# Mutating an antibody Fv against a DUF4156 protein

The starting design is an antibody Fv set against a largely helical face of a DUF4156 domain-containing protein from unclassified Betaproteobacteria. All structures and binding effects here are inferred by computation, not observed.

Target: MYKVIPAVCLLLLSACAEPARTADSVRITFRSPGEFCEGTGRSIAIERYNMKSKGGALKEALERNNGVPVIDAITRAVYGSESKSETQAAAVGTKACLNYFRGR

Starting design: VH: EVQLQQSGPELVKPGASVKISCKASGYYLIFFLMNWVKQSHGKNLEWIGLIFLFNGRKRYNQKFKGKATLTVDKSSRTAYMELLSLTSEDSAVYYCARDTLFNYYLQVWGAGTTVTVSS VL: DIQMTQTTSSLSASLGDRVTISCRASQDVRSYLHWYQQKPDGTVNLLIFYSDKLHSGVPSRFSGSGSGTDYSLTISNLEQEDIATYFCQQDKTGTLTFGGGTKLEIK

Predicted starting complex, target first:
């Protein structure tokens, strides 16, 4: 499965693709999937929940992700959930994000 | 503080090409999209397209396919737009602007690059 | 494509006035509607996102409203620094289109 093993390393580029080695990129390297998922991933989950709440279709939300698989995973989880608040959606999305990186 | 630094003004001949740049500085988001917007003198803002700086994936406004080419150099955090086969209708100010977390509202804008196509 | 119309291209008002700038979409944009301020020097700033949400650092005298096809930007207690051109923008379909802009002048 390309997307999990080699793509995760390349998609997190910060550890594998040199970003951790340049002065400008070292501080921008995520230390773990947890750091990414609890920050950026969580924020995306909230935004996709708000899109769903405004009547946005899943297809429209996926188009906004520009083919980034972990963002698709977050989006599908939020749209498939019964979340009734930003907090609930954030938890759902963060869990989906962590599962993505655990070799799903 | 995020800033977008655009290359300086360009004076070019009809039929030529021009390549302008937009460098992100100040802070790093691995999942932001660089958008390009045209503002013609006395005309509306027109979205040209976007490029994902992380992996170079692109989306174009259909109107600008064949006119504009978007590229990125990840090591320098610089996005480029090349305009091909220039005519006087391409004379405009071109902005780069980035979204916030894939939501397509443009939180940070460059100062603009003026392209003048002399006839 | 969704067309965005700002029928008022230029607006003149006095300091302290309340002004409203309108934006109409050719189809329902479900509040995927944002407002920008372009200063005379060309500087562009985000003011309002998702119809009515104030961007961080924007003065509270700015507000947005509307739904469906009809949206408005309101500036209460107009100040000299508000001289600018104001643009609306939709992103409902993942392609961005802008209104024609409304130039605000202080008389």
């Amino acid at each position: 499965m390309y997307k999990v093993i080699p793509a995760v390393c390349l998609l997190l580029l910060s550890a594998c693709a040199e970003p951790a080695r340049t002065a400008d990129s070292v501080r921008i390297t995520f230390r773990s999937p947890g750091e990414f998922c609890e920050g950026t991933g969580r924020s995306i989950a909230i935004e996709r929940y708000n899109m769903k709440s405004k009547g946005g279709a899943l297809k429209e939300a996926l188009e906004r992700n520009n083919g980034v698989p972990v963002i698709d995973a977050i989006t599908r989880a939020v749209y498939g959930s019964e979340s009734k608040s930003e907090t609930q959606a954030a938890a759902v999305g963060t869990k989906a994000c962590l599962n993505y990186f655990r070799g799903r | 503080e995020v800033q977008l630094q655009q290359s300086g003004p360009e004076l070019v001949k009809p039929g030529a090409s021009v390549k302008i740049s937009c460098k992100a500085s100040g802070y790093y988001l691995i999942f932001f999209l660089m958008n390009w917007v045209k503002q013609s003198h006395g005309k509306n803002l027109e979205w040209i397209g976007l490029i994902f700086l992380f992996n170079g994936r692109k989306r174009y406004n259909q109107k600008f396919k064949g006119k504009a080419t978007l590229t990125v150099d990840k090591s320098s955090r610089t996005a480029y737009m090349e305009l091909l086969s220039l005519t006087s209708e391409d004379s405009a100010v071109y902005y780069c602007a980035r979204d916030t977390l894939f939501n397509y509202y443009l939180q940070v804008w460059g100062a603009g690059t003026t392209v003048t196509v002399s006839s | 494509d969704i067309q965005m119309t700002q029928t008022t291209s230029s607006l003149s008002a006095s300091l302290g006035d309340r002004v409203t700038i309108s934006c109409r979409a050719s189809q329902d944009v479900r509040s995927y509607l944002h407002w920008y301020q372009q200063k005379p020097d060309g500087t562009v700033n985000l003011l309002i996102f998702y119809s009515d949400k104030l961007h961080s650092g924007v003065p509270s005298r700015f507000s947005g409203s509307g739904s469906g096809t009809d949206y408005s930007l309101t500036i209460s207690n107009l100040e000299q620094e508000d001289i600018a051109t104001y643009f609306c923008q939709q992103d409902k379909t993942g392609t961005l289109t802008f209104g024609g802009g409304t130039k605000l002048e202080i008389k």

Numbering runs sequentially along each chain. Heavy-chain CDR-H3 lies against target Thr40, Ile44, Glu47, Arg48, Arg64 and Ile71, while CDR-H2 reaches Asn66 and Val68. Light-chain Tyr32 and Tyr50 rest on target Met51 and Glu47, and light-chain Arg30 and Asp91 form salt bridges with target Glu60 and Arg64.

Each candidate is built on, and compared with, the best design so far: the template.

## Candidate 1

Next to the starting template, the variant with heavy-chain Phe54→Tyr, Thr100→Gln and Phe102→Ser is predicted to bind better.

In CDR-H3, Ser102 trades the ring's packing on target Ile44 and Ile71 for a hydrogen bond to the target's Arg64 backbone, and Gln100 grazes target Thr40. In CDR-H2, position 54 leaves target Leu13. The pose shifts, and heavy-chain Leu101 gains a backbone hydrogen bond to target Arg48. A small polar residue may help the loop settle, but no mutation can be credited alone. All three enter the template.

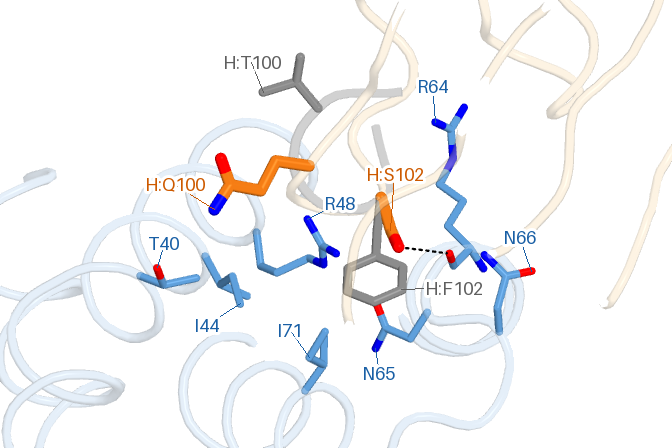
Heavy-chain Phe102→Ser and Thr100→Gln near target Thr40, Ile44, Arg64 and Ile71, with old side chains gray, new ones orange and target residues blue. In every panel, a dashed line is a polar contact in that particular model; the text counts only contacts that most of the models share.

## Candidate 2

Following heavy-chain Arg57→Ser and Leu101→Trp plus light-chain Ser31→Glu, the binder is expected to hold less tightly.

Ser57 in CDR-H2 loses arginine's hydrogen bond to the target's Asn66 backbone. As the pose shifts, Trp101 keeps target Ile44 but exchanges Ser43 for Thr40. Glu31 in CDR-L1 adds a salt bridge with target Lys54, yet that charge match does not rescue the set. The template stays.

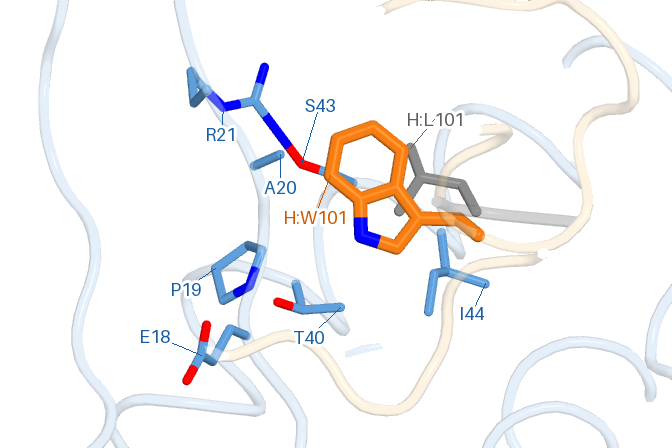
Heavy-chain Leu101→Trp near target Thr40, Ser43 and Ile44, with the old binder laid onto the new pose.

## Candidate 3

Heavy-chain Leu101→Ile with light-chain Arg30→Gly gets flagged as a drop in predicted affinity.

Ile101 packs against target Ile44 and Ile71 in a shifted pose, giving up Ser43 and the backbone hydrogen bond to target Arg48. Glycine in CDR-L1 forfeits both the packing on target Gly55 and the salt bridge with Glu60. Either loss could matter, and neither mutation is kept.

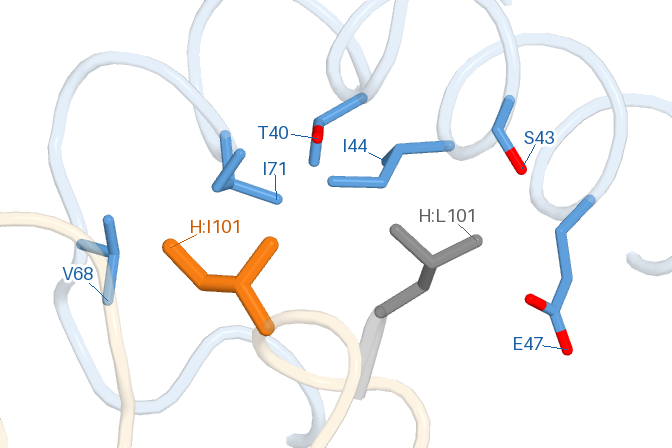
Heavy-chain Leu101→Ile beside target Ser43, Ile44 and Ile71.

## Candidate 4

Heavy-chain Arg59→Gly and light-chain Tyr32→Phe, placed in the template, shift modelled binding unfavorably.

Arg59 in CDR-H2 only brushed target Asn66, and glycine makes no lasting contact. In CDR-L1, the ring at 32 moves from target Arg64 to Met51. The hydroxyl may suit the charged surroundings, or glycine may loosen CDR-H2; the contacts cannot settle it. Both are dropped.

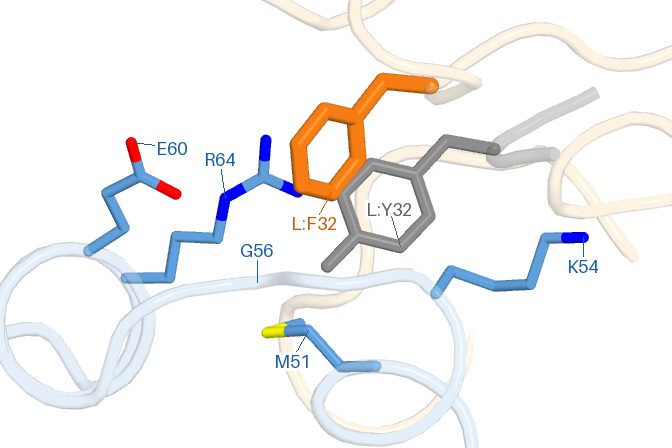
Light-chain Tyr32→Phe near target Met51, Glu60 and Arg64.

## Candidate 5

The heavy-chain Phe52→Leu, Arg57→Tyr mutant is predicted to be strongly affinity-reducing.

In the template, both CDR-H2 residues engage target Asn66, Phe52 by packing and Arg57 by hydrogen bonding to its backbone. The mutant cannot be placed reliably, so its contacts are unknown. Replacing a flat ring and a long hydrogen-bond donor together may undermine the hold on this target loop. The template stands.

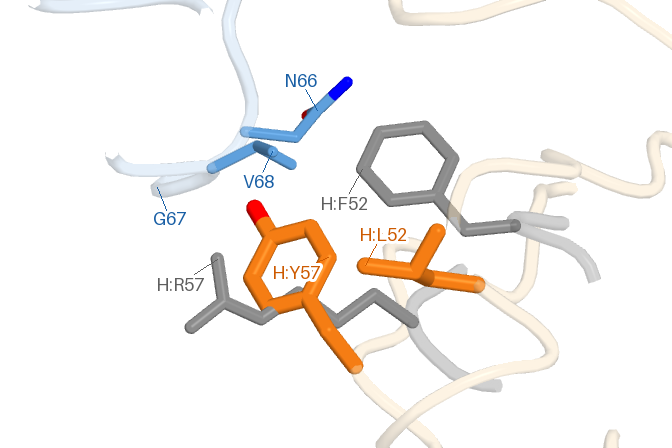
Heavy-chain Phe52→Leu and Arg57→Tyr by target Asn66, Gly67 and Val68.

## Candidate 6

If we introduce light-chain Ser31→Phe, we see much tighter predicted binding.

Serine at this CDR-L1 position touched only target Lys54, whereas phenylalanine spreads across Met51, Lys54 and Gly56. Methionine, lysine's hydrocarbon stem and an exposed glycine plausibly make a good bed for a ring. The pose adjusts: light-chain Tyr32 gains a hydrogen bond to target Glu60 and light-chain Phe49 meets target Asn50, although heavy-chain Arg57 loses its bond to the target's Asn66 backbone. This mutation earns the credit alone and joins the template.

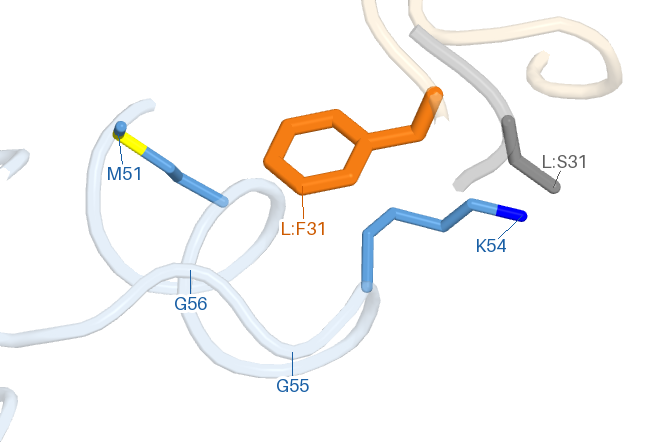
Light-chain Ser31→Phe against target Met51, Lys54 and Gly56.

## Candidate 7

Compared with the template, the variant carrying heavy-chain Leu101→Phe and light-chain Phe31→Leu is computed to bind far worse.

Phe101 keeps its backbone bond to target Arg48 and adds packing on Ser43, Ile44 and Glu47. Leu31, however, reaches only target Lys54, and in the shifted pose light-chain Phe49 and Lys53 come away from target Asn50. Given candidate 6, losing the light-chain ring is the likelier cause. The pair is discarded.

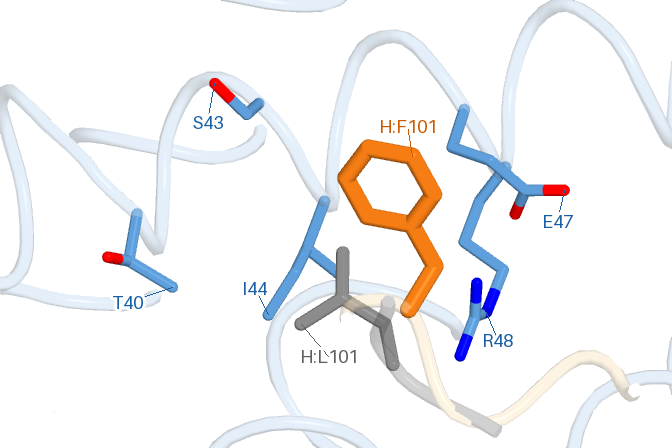
Heavy-chain Leu101→Phe near target Ser43, Ile44, Glu47 and Arg48.

## Candidate 8

After heavy-chain Tyr54→Phe and light-chain Ser51→Pro and Asp52→Ser, the binder should grip less tightly, according to the prediction.

The pose shifts, and either ring at heavy-chain 54 merely skims target Ser25. In CDR-L2, Pro51 loses a faint contact with target Lys54, while Ser52 replaces a salt bridge to that lysine with a hydrogen bond. Lost charge pairing or a proline-constrained loop could be responsible. Nothing carries forward.

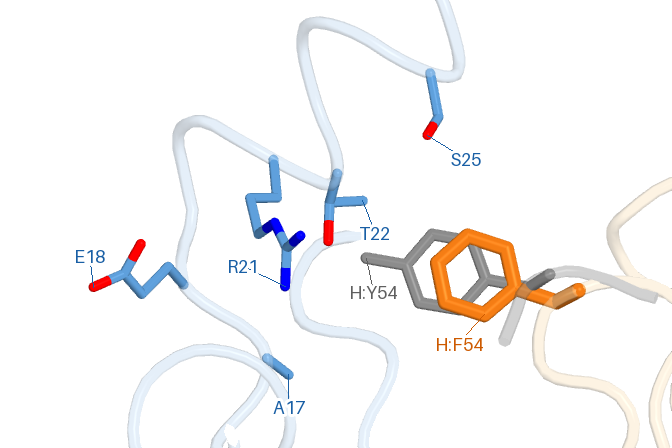
Heavy-chain Tyr54→Phe near target Thr22 and Ser25.

## Candidate 9

For light-chain Tyr32→Thr, Phe49→Met and Tyr50→Glu, predicted affinity goes sharply down.

No trustworthy pose emerges. In the template, Tyr32 covers target Met51, Glu60 and Arg64, and framework Phe49 touches target Asn50. Tyr50 in CDR-L2 hydrogen-bonds to target Glu47 while lying along Asn50, Met51 and Lys54. The mutations strip out this aromatic surface and probably put a negative charge beside target Glu47. The template is unchanged.

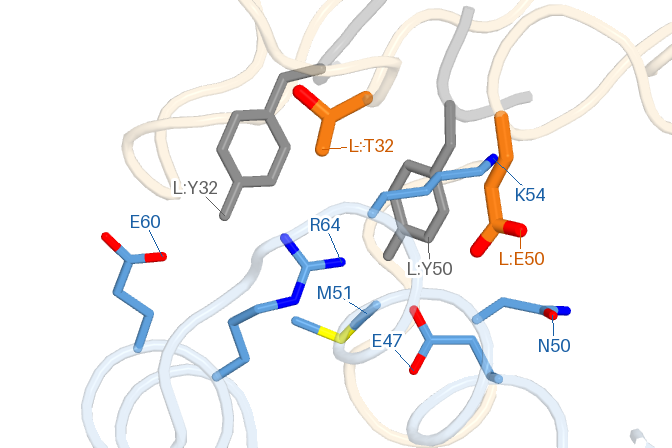
Light-chain Tyr50→Glu and Tyr32→Thr among target Glu47, Met51, Glu60 and Arg64.

## Candidate 10

Putting light-chain Tyr50→Asp and Asp91→Glu into the template moves expected binding very unfavorably.

Again the placement is too uncertain to read contacts. Glu91 in CDR-L3 retains the charge that paired with target Arg64, though on a longer arm. Asp50 removes a broad ring and could repel target Glu47, making it the stronger suspect, but it is not tested alone. Neither is retained.

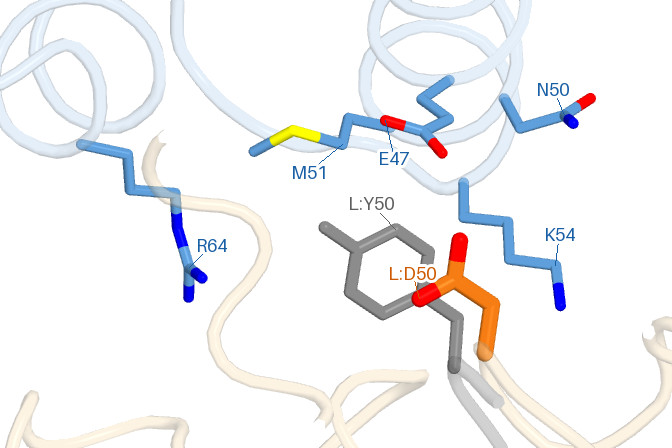
Light-chain Tyr50→Asp near target Glu47, Asn50, Met51 and Lys54.

## Candidate 11

The light-chain Asp91→Lys mutant classifies as roughly affinity-neutral in the prediction.

The salt bridge with target Arg64 disappears, leaving a glancing contact. The pose shifts, and heavy-chain Asn103 takes over hydrogen bonding to target Arg48 from heavy-chain Leu101. Tolerating a charge reversal suggests that the bridge is dispensable or that the rearrangement compensates. The template keeps Asp91.

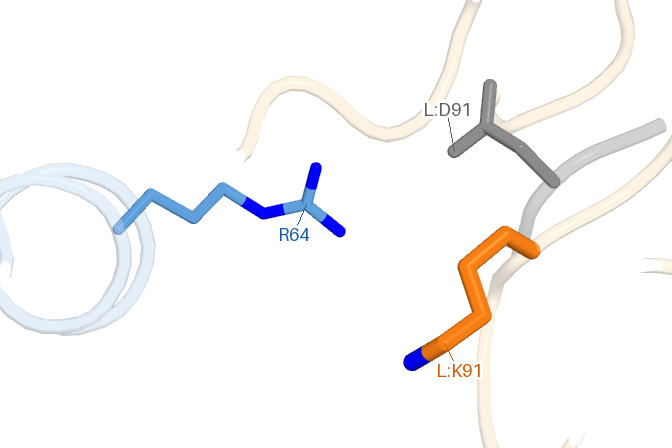
Light-chain Asp91→Lys beside target Arg64.

## Candidate 12

Introduce heavy-chain Leu29→Phe, Ile30→Leu and Tyr104→Ala, and modelled binding stays about level.

In CDR-H1, position 29 loses a faint contact with target Thr29, while Leu30 keeps that threonine but releases Ser25 and Val26. Ala104 in CDR-H3 hardly reaches target Arg64, where tyrosine packed. Heavy-chain Tyr28 gains contact with target Thr40, which may offset the losses. The template is retained.

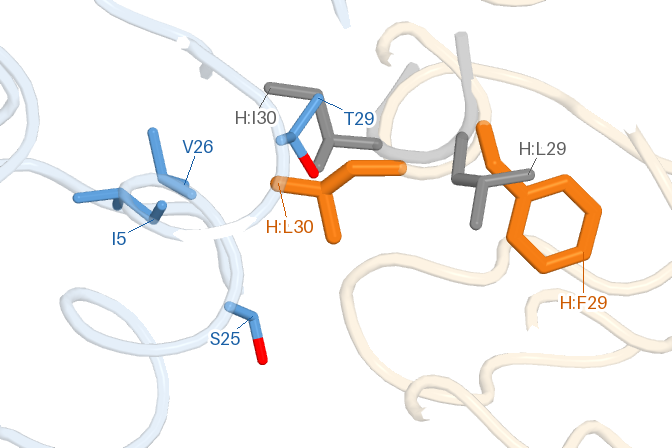
Heavy-chain Ile30→Leu and Leu29→Phe near target Ser25, Val26 and Thr29.

## Candidate 13

Beside the template, the variant with heavy-chain Tyr54→Lys and light-chain Lys53→Leu is predicted to bind worse.

Lys54 in CDR-H2 finds no stable partner, where tyrosine grazed target Thr22 and Ser25. Leu53 in CDR-L2 preserves packing on target Asn50 and Lys54 but cannot make lysine's hydrogen bond to target Ser53. That loss may contribute, though the pose also shifts. Both mutations are left behind.

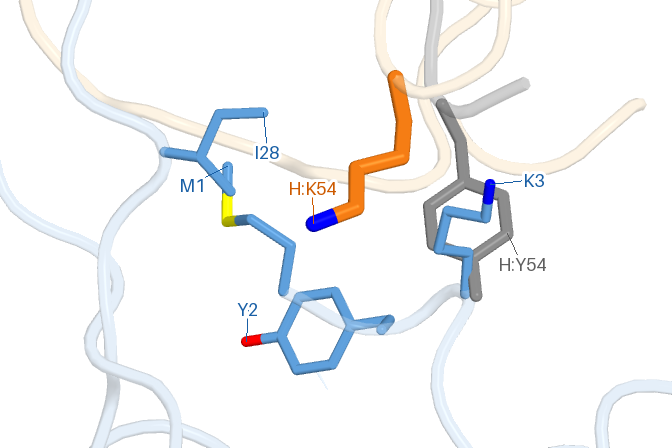
Heavy-chain Tyr54→Lys with target Met1, Tyr2, Lys3 and Ile28, the old binder laid onto the new pose.

## Candidate 14

Following heavy-chain Tyr54→Phe, the binder is expected to hold about as tightly as the template.

Faint contacts with target Thr22 and Ser25 vanish, as does heavy-chain Ile30's packing on Ser25. The hydroxyl seems to matter little, which points to the light-chain mutations as the trouble in candidate 8. Tyr54 remains in the template.

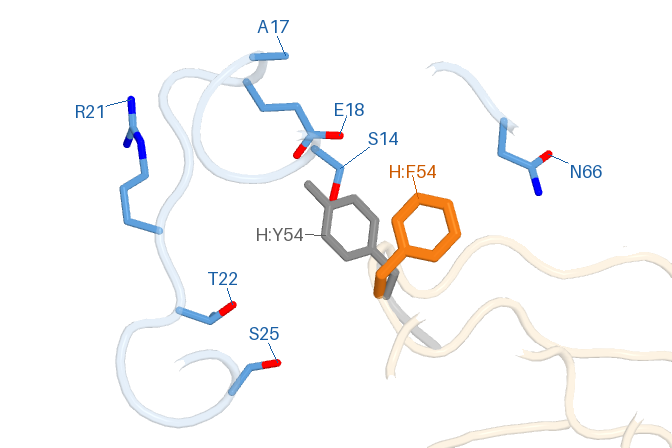
Heavy-chain Tyr54→Phe near target Thr22, Ser25 and Asn66.

## Candidate 15

With heavy-chain Leu101→Phe and Asn103→Ser, predicted affinity goes up.

Phe101 adds packing along target Thr40, Ser43 and Ile44 while preserving the backbone bond to Arg48. Ser103 still touches target Glu47 and gains a hydrogen bond from its own backbone to target Arg64. The pose shifts, bringing heavy-chain Tyr28 onto target Phe36 and heavy-chain Tyr54 onto target Val68.

A ring against the helix with a small neighbor seems to suit CDR-H3, though their contributions cannot be separated. Phe101 also appeared in candidate 7, which reinforces the suspicion of light-chain Leu31 there. Both mutations are kept.

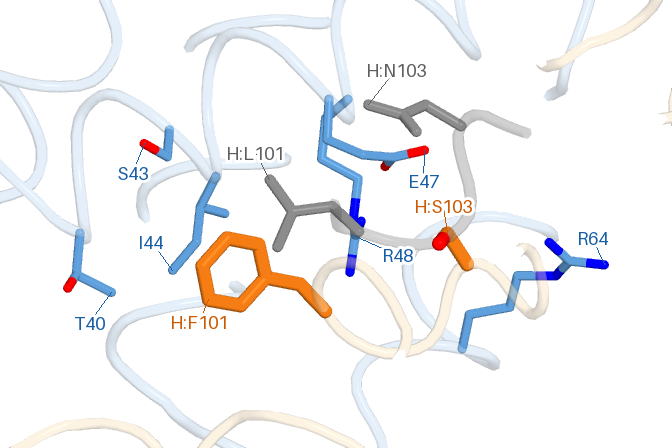
Heavy-chain Leu101→Phe and Asn103→Ser near target Thr40, Ser43, Ile44, Glu47, Arg48 and Arg64.

## What the target wants

Candidate 15 is the best design overall, with a confidently modelled interface and far better predicted binding than the start. It carries heavy-chain Phe54→Tyr, Thr100→Gln, Leu101→Phe, Phe102→Ser and Asn103→Ser, plus light-chain Ser31→Phe.

Final design: VH: EVQLQQSGPELVKPGASVKISCKASGYYLIFFLMNWVKQSHGKNLEWIGLIFLYNGRKRYNQKFKGKATLTVDKSSRTAYMELLSLTSEDSAVYYCARDQFSSYYLQVWGAGTTVTVSS VL: DIQMTQTTSSLSASLGDRVTISCRASQDVRFYLHWYQQKPDGTVNLLIFYSDKLHSGVPSRFSGSGSGTDYSLTISNLEQEDIATYFCQQDKTGTLTFGGGTKLEIK

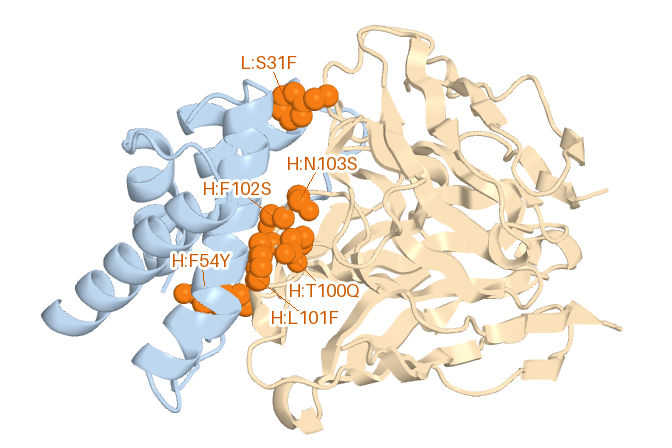
The final complex, with the target pale blue, the binder pale orange and side chains that differ from the start as orange spheres.

The predictions most clearly favor an aromatic ring at light-chain 31, covering target Met51, Lys54 and Gly56. They also favor keeping light-chain Tyr32 and Tyr50, which combine packing with hydrogen bonds to target Glu60 and Glu47. Around these, light-chain Arg30 and Asp52 complement target Glu60 and Lys54, and light-chain Lys53 hydrogen-bonds to target Ser53.

On the heavy chain, the favored arrangement is Phe101 against the target's Thr40–Ile44 stretch, small serines at 102 and 103 by target Arg64, and Phe52 and Arg57 at target Asn66. The evidence for these, and for the light-chain positions other than 31, comes from grouped mutations.

Light-chain 91 and the hydroxyl of heavy-chain 54 look more forgiving. The predictions argue against shrinking light-chain 31, putting an acid at light-chain 50, or replacing heavy-chain Phe52 and Arg57 together.